The target was a CHY-type domain-containing protein from Bacillales.

Target sequence: MRKFRERDVIAIKFYCCQTYFPCVYCHEEHGCGKHAVWPKERFYERAVLCGVCQTELTIEQYMTGDYHCPHCNAAFNPGCQLHAHYYFEV

Starting minibinder sequence: LRRKIRILRRAGFSAKQIRIILQMVFYYLLAAKSPSSRRHARKARNIIYAALEKKLGSRAERILEELLQ

In silico complex, binder last:
């Protein structure tokens, strides 16, 4: 039986350095040394990468997309949204 | 670097996609060198593999290994 924990395949563009990282820990270890979150008025910007189809999603699309990519319907790990406050103003 | 770019271009990725994929390759190589960060390298690997699998099917694993050397 296939593992039902969904694929952990998104990357986040960090507001402070405008650079994609696979996770907050990678940014902490290898990033710019700062921590700034995307303000809500900028949620129209593309800052979430679907690793399956390589489409850049807006923050709004990601936050409202019900744990799926709106372009290829790939399922994302729902636990990633539990960490949304690390990247985005919530 | 040029070889990795050629591999990805031949797989059909755009220049923008190649830049992002190579950034994930770079983070994998940095993180994989440390036992404490190795678990985080797996996410970078997952992202790269997902993109390759979609483009290349069964060849994805071999190409992934070439990219991550």
């Amino acid at each position: 039986m296939r593992k039902f924990r969904e694929r952990d395949v998104i990357a986040i563009k960090f507001y402070c350095c405008q650079t994609y990282f696979p996770c907050v820990y990678c940014h902490e270890e290898h990033g710019c040394g700062k921590h700034a979150v995307w303000p809500k008025e900028r949620f129209y910007e593309r800052a979430v990468l679907c690793g399956v189809c390589q489409t850049e999603l807006t923050i709004e699309q990601y936050m409202t997309g019900d744990y799926h990519c709106p372009h290829c319907n790939a399922a994302f790990n729902p636990g990633c949204q539990l960490h949304a406050h690390y990247y985005f103003e919530v | 670097l040029r070889r990795k770019i050629r591999i990805l271009r031949r797989a059909g990725f755009s220049a923008k996609q190649i830049r992002i994929i190579l950034q994930m390759v770079f983070y994998y190589l940095l993180a994989a060198k440390s036992p404490s960060s190795r678990r985080h390298a797996r996410k970078a690997r997952n992202i790269i593999y997902a993109a390759l699998e979609k483009k290349l099917g069964s060849r994805a694993e071999r190409i992934l290994e070439e990219l991550l050397q």

All structures and outcomes were computed rather than measured, with each effect judged by comparing predicted interfaces.

## Variant 1

M24W/A44H/K54M produced a large predicted loss against the starting design, which was retained. Binder M24 had rested against target A11, Y20, F21 and P22, binder A44 against target P22, and binder K54 against target V52 and C53. The variant could not be placed reliably, so crowding near target P22 was only a possible explanation.

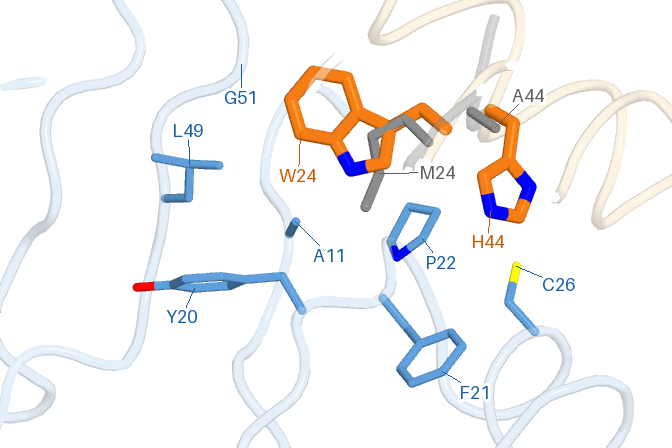
M24W and A44H near target A11, Y20, F21 and P22, with old side chains gray, new ones orange and target residues blue. Only one of the repeated predictions is pictured each time, with dashes for its possible hydrogen bonds; the text follows the consensus of the predictions, so the two can differ.

## Variant 2

I20L/A44Y/I47M was computed to be unfavorable relative to the start. Binder L20 preserved the isoleucine's contacts, while Y44 reached target C26 and hydrogen-bonded to target H30. However, binder M47 exchanged target P22 for G51, and binder M24 lost target A11 and P22. The new contacts apparently did not offset the disturbed nonpolar packing.

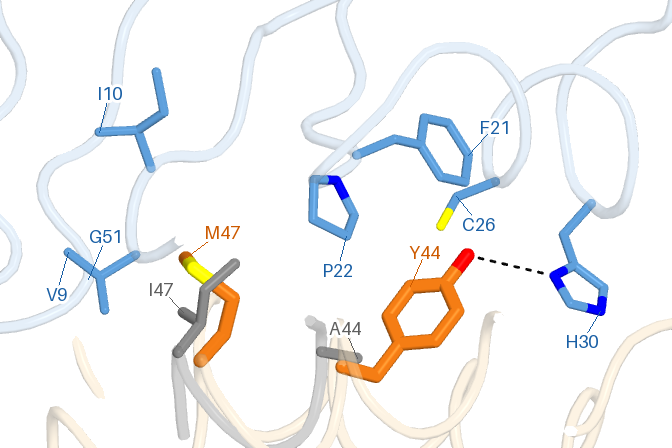
I47M and A44Y beside target V9, P22, C26 and H30.

## Variant 3

By the model, A31Y/I47V/A51T was far less likely to bind than the start. Binder A31 had only grazed target H30, but binder I47 had covered target V9, I10, A11 and P22, and binder A51 had shared a backbone hydrogen bond with target G51. No dependable complex emerged, leaving the cause unresolved.

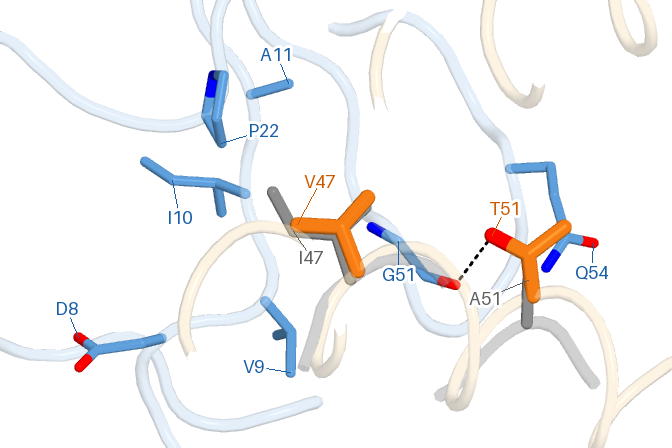
I47V and A51T with target V9, I10, P22 and G51.

## Variant 4

F26K/A31P/K54R gave a predicted gain and became the best design so far. Contacts at the substituted sites did not explain it: position 26 had no stable partner, 31 still grazed target H30, and 54 still lay against target V52 and C53. The benefit may have been indirect, since binder Y27 gained a hydrogen bond to the target Y20 backbone and contacts with target P22 and C26.

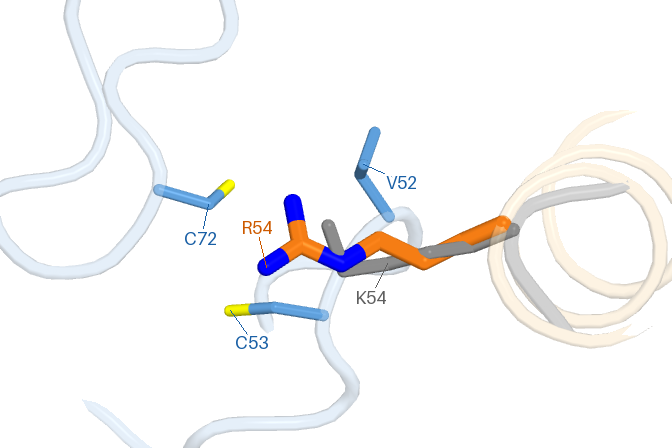
K54R beside target V52, C53 and C72.

## Variant 5

Added to variant 4, Y27V/A44S/E53R was predicted to be advantageous and was carried forward. The compact binder V27 retained target F21, P22 and C26 without the tyrosine's hydrogen bond. Binder S44, like the alanine, only brushed target P22, and binder R53 gave up a salt bridge to target R7. Binder Q23 newly engaged target Y20, including its backbone, and binder I20 reached target E56. Removing the tyrosine may have made room for Q23, although no variant isolated this.

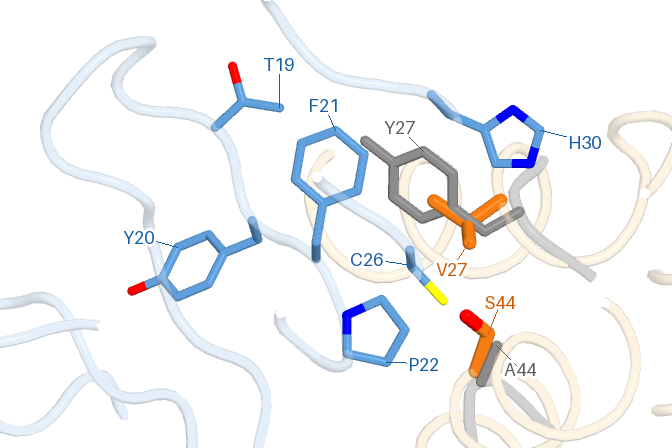
Y27V and A44S near target Y20, F21, P22 and C26.

## Variant 6

K43M/A50M/E61G was computed to be strongly unfavorable against variant 5. Lacking lysine's amino group, binder M43 lost the hydrogen bonds to the target backbone at I10 and P22. Binder M50 kept target V52 but lost F4 and V9, while binder G61 released target M1. Any of these changes could have contributed.

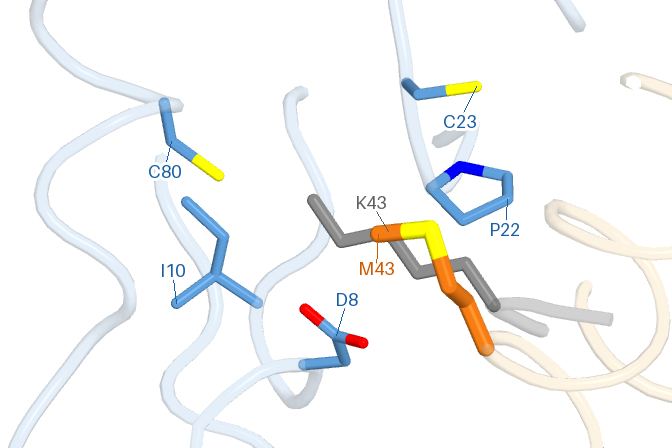
K43M with target D8, I10, P22 and C23.

## Variant 7

A large predicted loss followed P31S/K33Y/S44L, so variant 5 stood. Binder S31 hydrogen-bonded to target H30 and binder L44 met target P22, but position 33 lost its hold on target E29. Binder I20 also left target L49 and E56, and binder Q23 lost its bond to target Y20, suggesting that their helix had shifted.

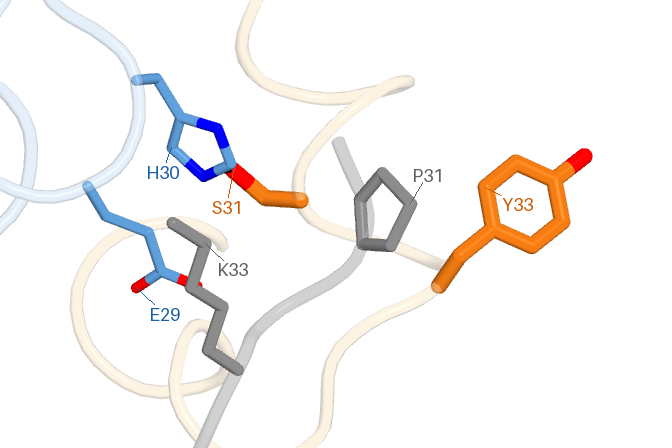
P31S and K33Y beside target E29 and H30.

## Variant 8

S37N was computed to be favorable over variant 5, making this the best design so far. The asparagine preserved serine's hydrogen bond to target E29 and also lay against that residue, while binder Q23 gained contact with target T19. The longer amide side chain probably added surface contact while remaining a suitable donor for the carboxylate.

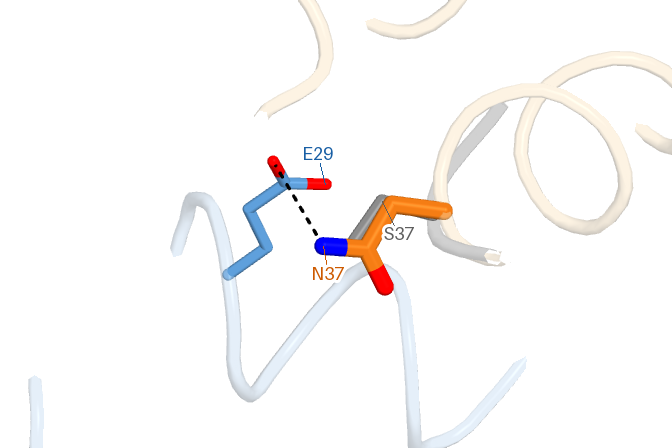
S37N next to target E29.

## Variant 9

K16R/Q23F/L30S was predicted to be highly damaging to variant 8. Binder R16 maintained the salt bridge to target E56 but sat near the like-charged target K13 instead of R46. Binder F23 could not donate glutamine's hydrogen bond to the target Y20 backbone, and the short binder S30 scarcely reached target H30. Reduced packing by binder I20 and M24 may have added to the cost.

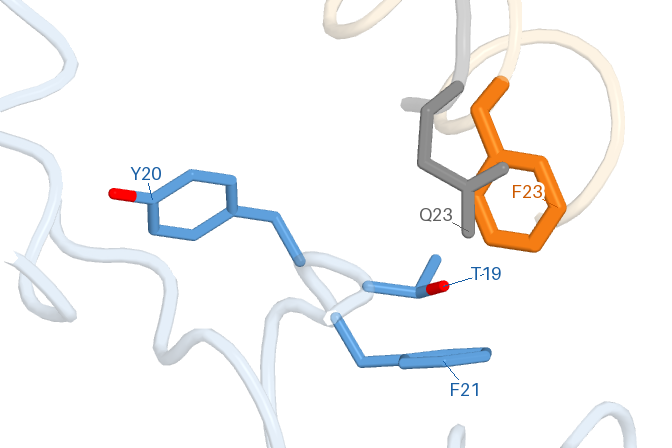
Q23F with target T19, Y20 and F21.

## Variant 10

L30S/S44A/R54H was less likely to bind than variant 8, by the model. Local contacts offered little explanation: binder S30 still met target H30, A44 remained marginal, and H54 engaged target V52 and C53 more fully than arginine had. Elsewhere, binder I20, Q23 and N46 lost packing against target E56, Y20 and R5, respectively.

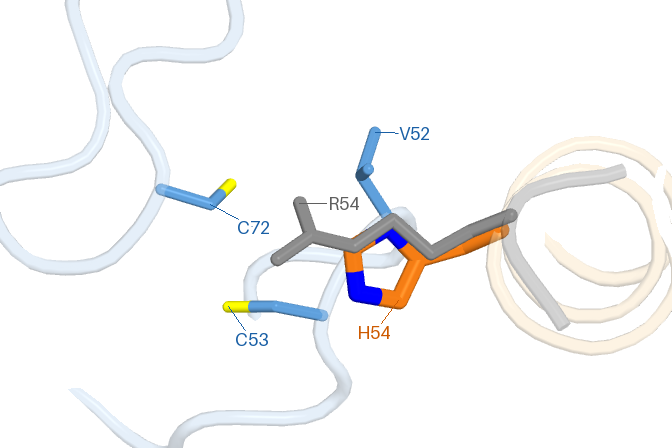
R54H near target V52, C53 and C72.

## Variant 11

I47T alone caused a large predicted loss from variant 8. Isoleucine had spanned target V9, I10, A11 and P22, whereas threonine lay against only V9 and hydrogen-bonded to the I10 backbone. Binder K43 also lost its bonds to target I10 and P22. This site appeared to need nonpolar bulk that a new hydrogen bond could not replace.

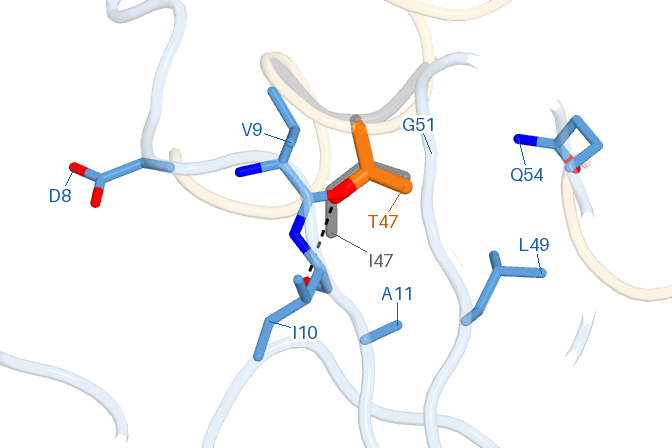
I47T beside target D8, V9, I10 and A11.

## Variant 12

A51S was predicted to be tolerated, with essentially no change from variant 8, and was not adopted. Serine kept the backbone pairing with target G51 and added hydrogen bonds to the target G51 backbone and Q54. These may only have repaid the cost of removing its hydroxyl from water.

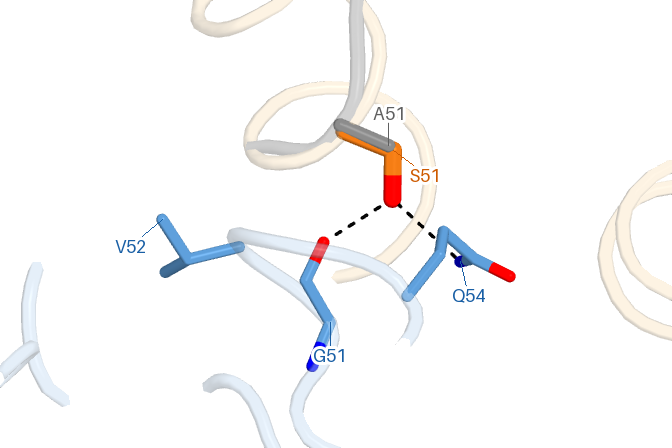
A51S with target G51, V52 and Q54.

## Variant 13

By the model, I20F/A51S/R54Y made binding much less likely than in variant 8. Binder F20 added target Q54 to the existing Y20, L49 and E56 contacts, and binder Y54 settled against target V52, C53 and C72. However, binder Q23 lost target T19 and binder I47 lost target I10. Since A51S alone was neutral, one or both aromatic rings probably disturbed the fit.

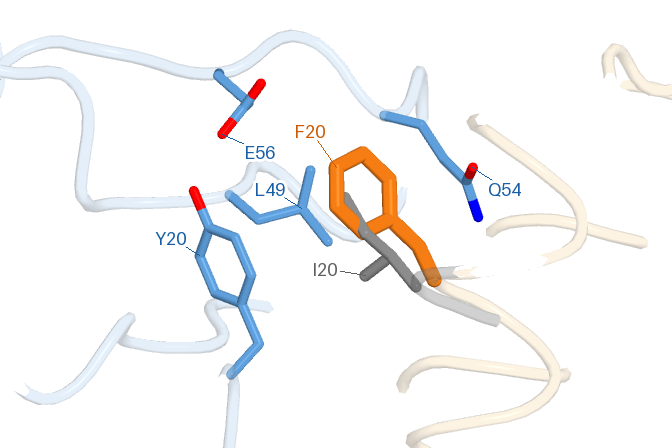
I20F among target Y20, L49, Q54 and E56.

## Variant 14

V27I/K33S/N46I was computed to be unfavorable against variant 8. Binder I27 reached target H30, and binder S33 added a hydrogen bond to target E29. The nonpolar binder I46, however, forfeited contact with target F4 and asparagine's bonds to the target backbone at R5 and D8, which may have outweighed those additions.

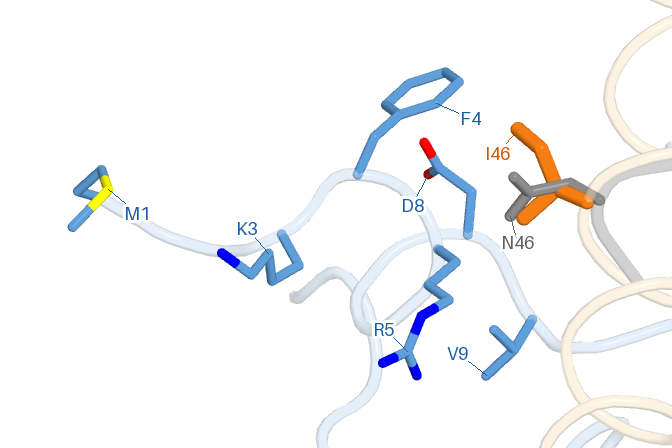
N46I near target F4, R5 and D8.

## Variant 15

N37G/K43N/N46S brought a large predicted loss relative to variant 8. Each shortened residue made only glancing contact. Hydrogen bonds disappeared from binder position 37 to target E29, from 43 to target I10 and P22, and from 46 to target R5 and D8. Polarity without sufficient reach seemed inadequate at 43 and 46.

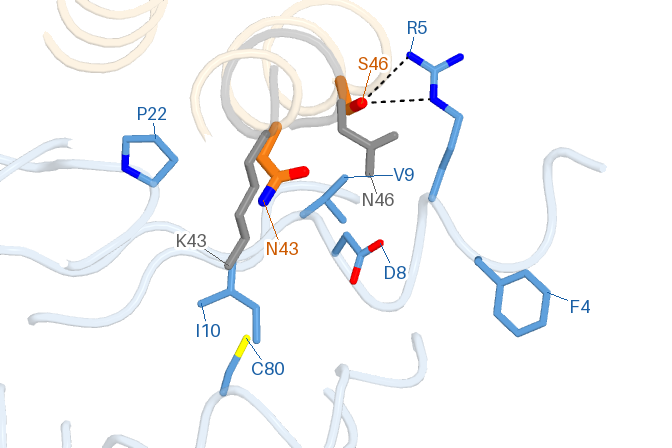
N46S and K43N with target R5, D8, I10 and P22.

## Variant 16

N37E/K43Q/A50K was predicted to be severely damaging to variant 8. Binder Q43 preserved lysine's hydrogen bonds to the target backbone, making the other substitutions likelier causes. Binder E37 replaced a hydrogen bond to target E29 with an encounter between negative charges, and the long binder K50 lost target F4.

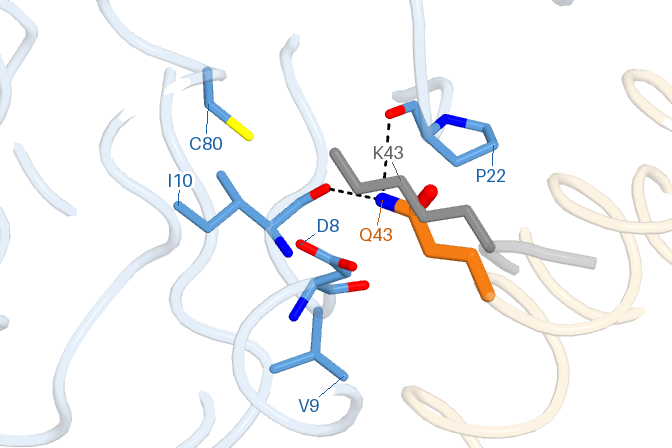
K43Q beside target D8, I10 and P22.

## Variant 17

Compared with variant 8, P31M/N37S/A51S gave a predicted loss. Binder M31 gained packing against target C26 and H30, and S51 again added hydrogen bonds. Binder S37, however, hardly reached target E29, and binder K33 lost its backbone bond there. A looser hold on E29 was a plausible cause, consistent with the benefit of S37N.

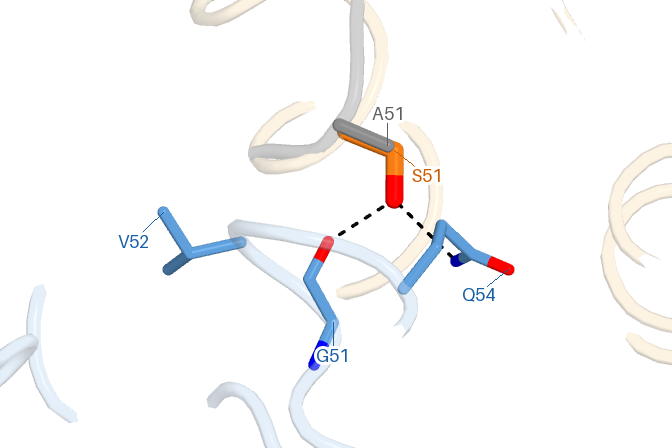
A51S near target G51, V52 and Q54.

## Variant 18

A50S/R54L/E61N was computed to be far less favorable than variant 8. Binder S50 traded nonpolar contacts with target F4, V9 and V52 for a hydrogen bond to the target G51 backbone. Binder L54 met target C53 and Q54, while binder N61 lost target M1. Reduced contact with the target's N-terminal segment may have contributed.

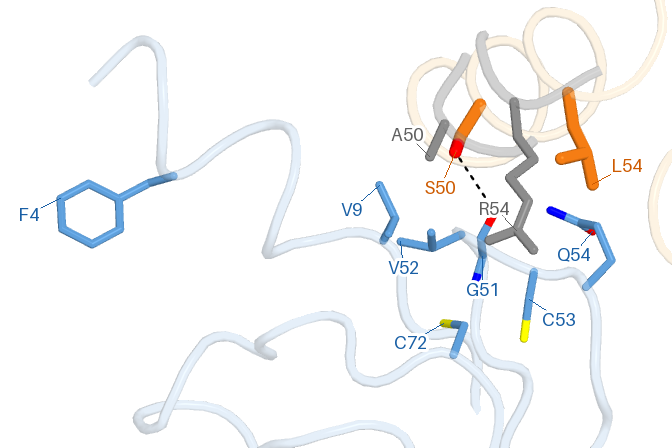
A50S and R54L with target F4, V9, G51, V52, C53 and Q54.

## Variant 19

A41T/S44I/E61M led to a large predicted loss against variant 8. Binder T41 lost a faint contact with target C26, and binder M61 lost glutamate's hydrogen bond and packing with target M1. Binder I44 engaged target P22, but binder I20, Q23 and M24 each shed packing. As in variants 2 and 7, bulk at position 44 may have displaced the neighboring helix.

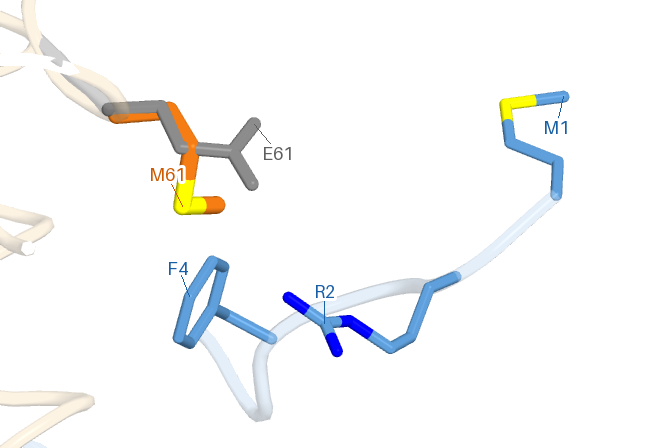
E61M near target M1, R2 and F4.

## Final design

Variant 8 was the best overall, with a large predicted gain over the start. It carried F26K/Y27V/A31P/S37N/A44S/E53R/K54R.

Final sequence: LRRKIRILRRAGFSAKQIRIILQMVKVYLLPAKSPSNRRHARKSRNIIYAALRRKLGSRAERILEELLQ

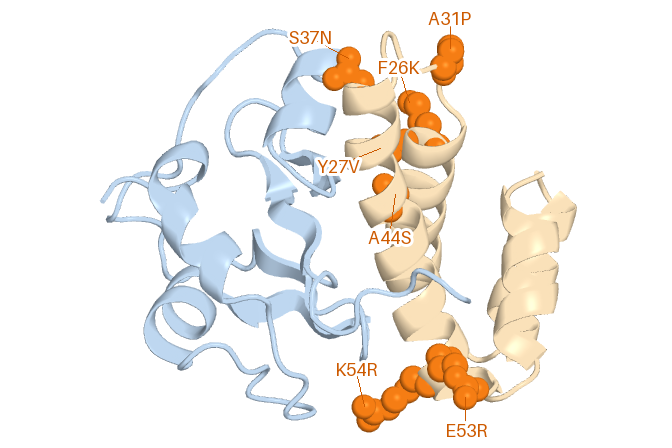
The final complex, with the target pale blue, the binder pale orange and side chains that differ from the start as orange spheres.

## Predicted preferences of the target

The predictions favored a nonpolar center with moderately sized side chains. Binder I47, against target V9, I10, A11 and P22, had the most direct support. Around it, binder I20 covered target Y20 and L49, binder M24 and V27 covered target F21 and P22, and the small binder A50 fitted against target F4, V9 and V52. Position 51 accepted alanine or serine beside target G51.

Around this center, they favored polar side chains long enough to reach their partners: binder Q23, K43, N46 and E61 for the target backbone, binder N37 for target E29, and a positive charge at binder position 16 for target E56. Of these, only N37 was tested alone.

The predictions disfavored threonine at binder position 47. On the weaker evidence of combined substitutions, they also argued against bulk at 44, aromatic rings at 20, 23 or 24, replacing A50, a negative charge at 37, and removing hydrogen bonds to the target backbone. Extra local contacts did not bring a predicted gain when established packing was lost elsewhere.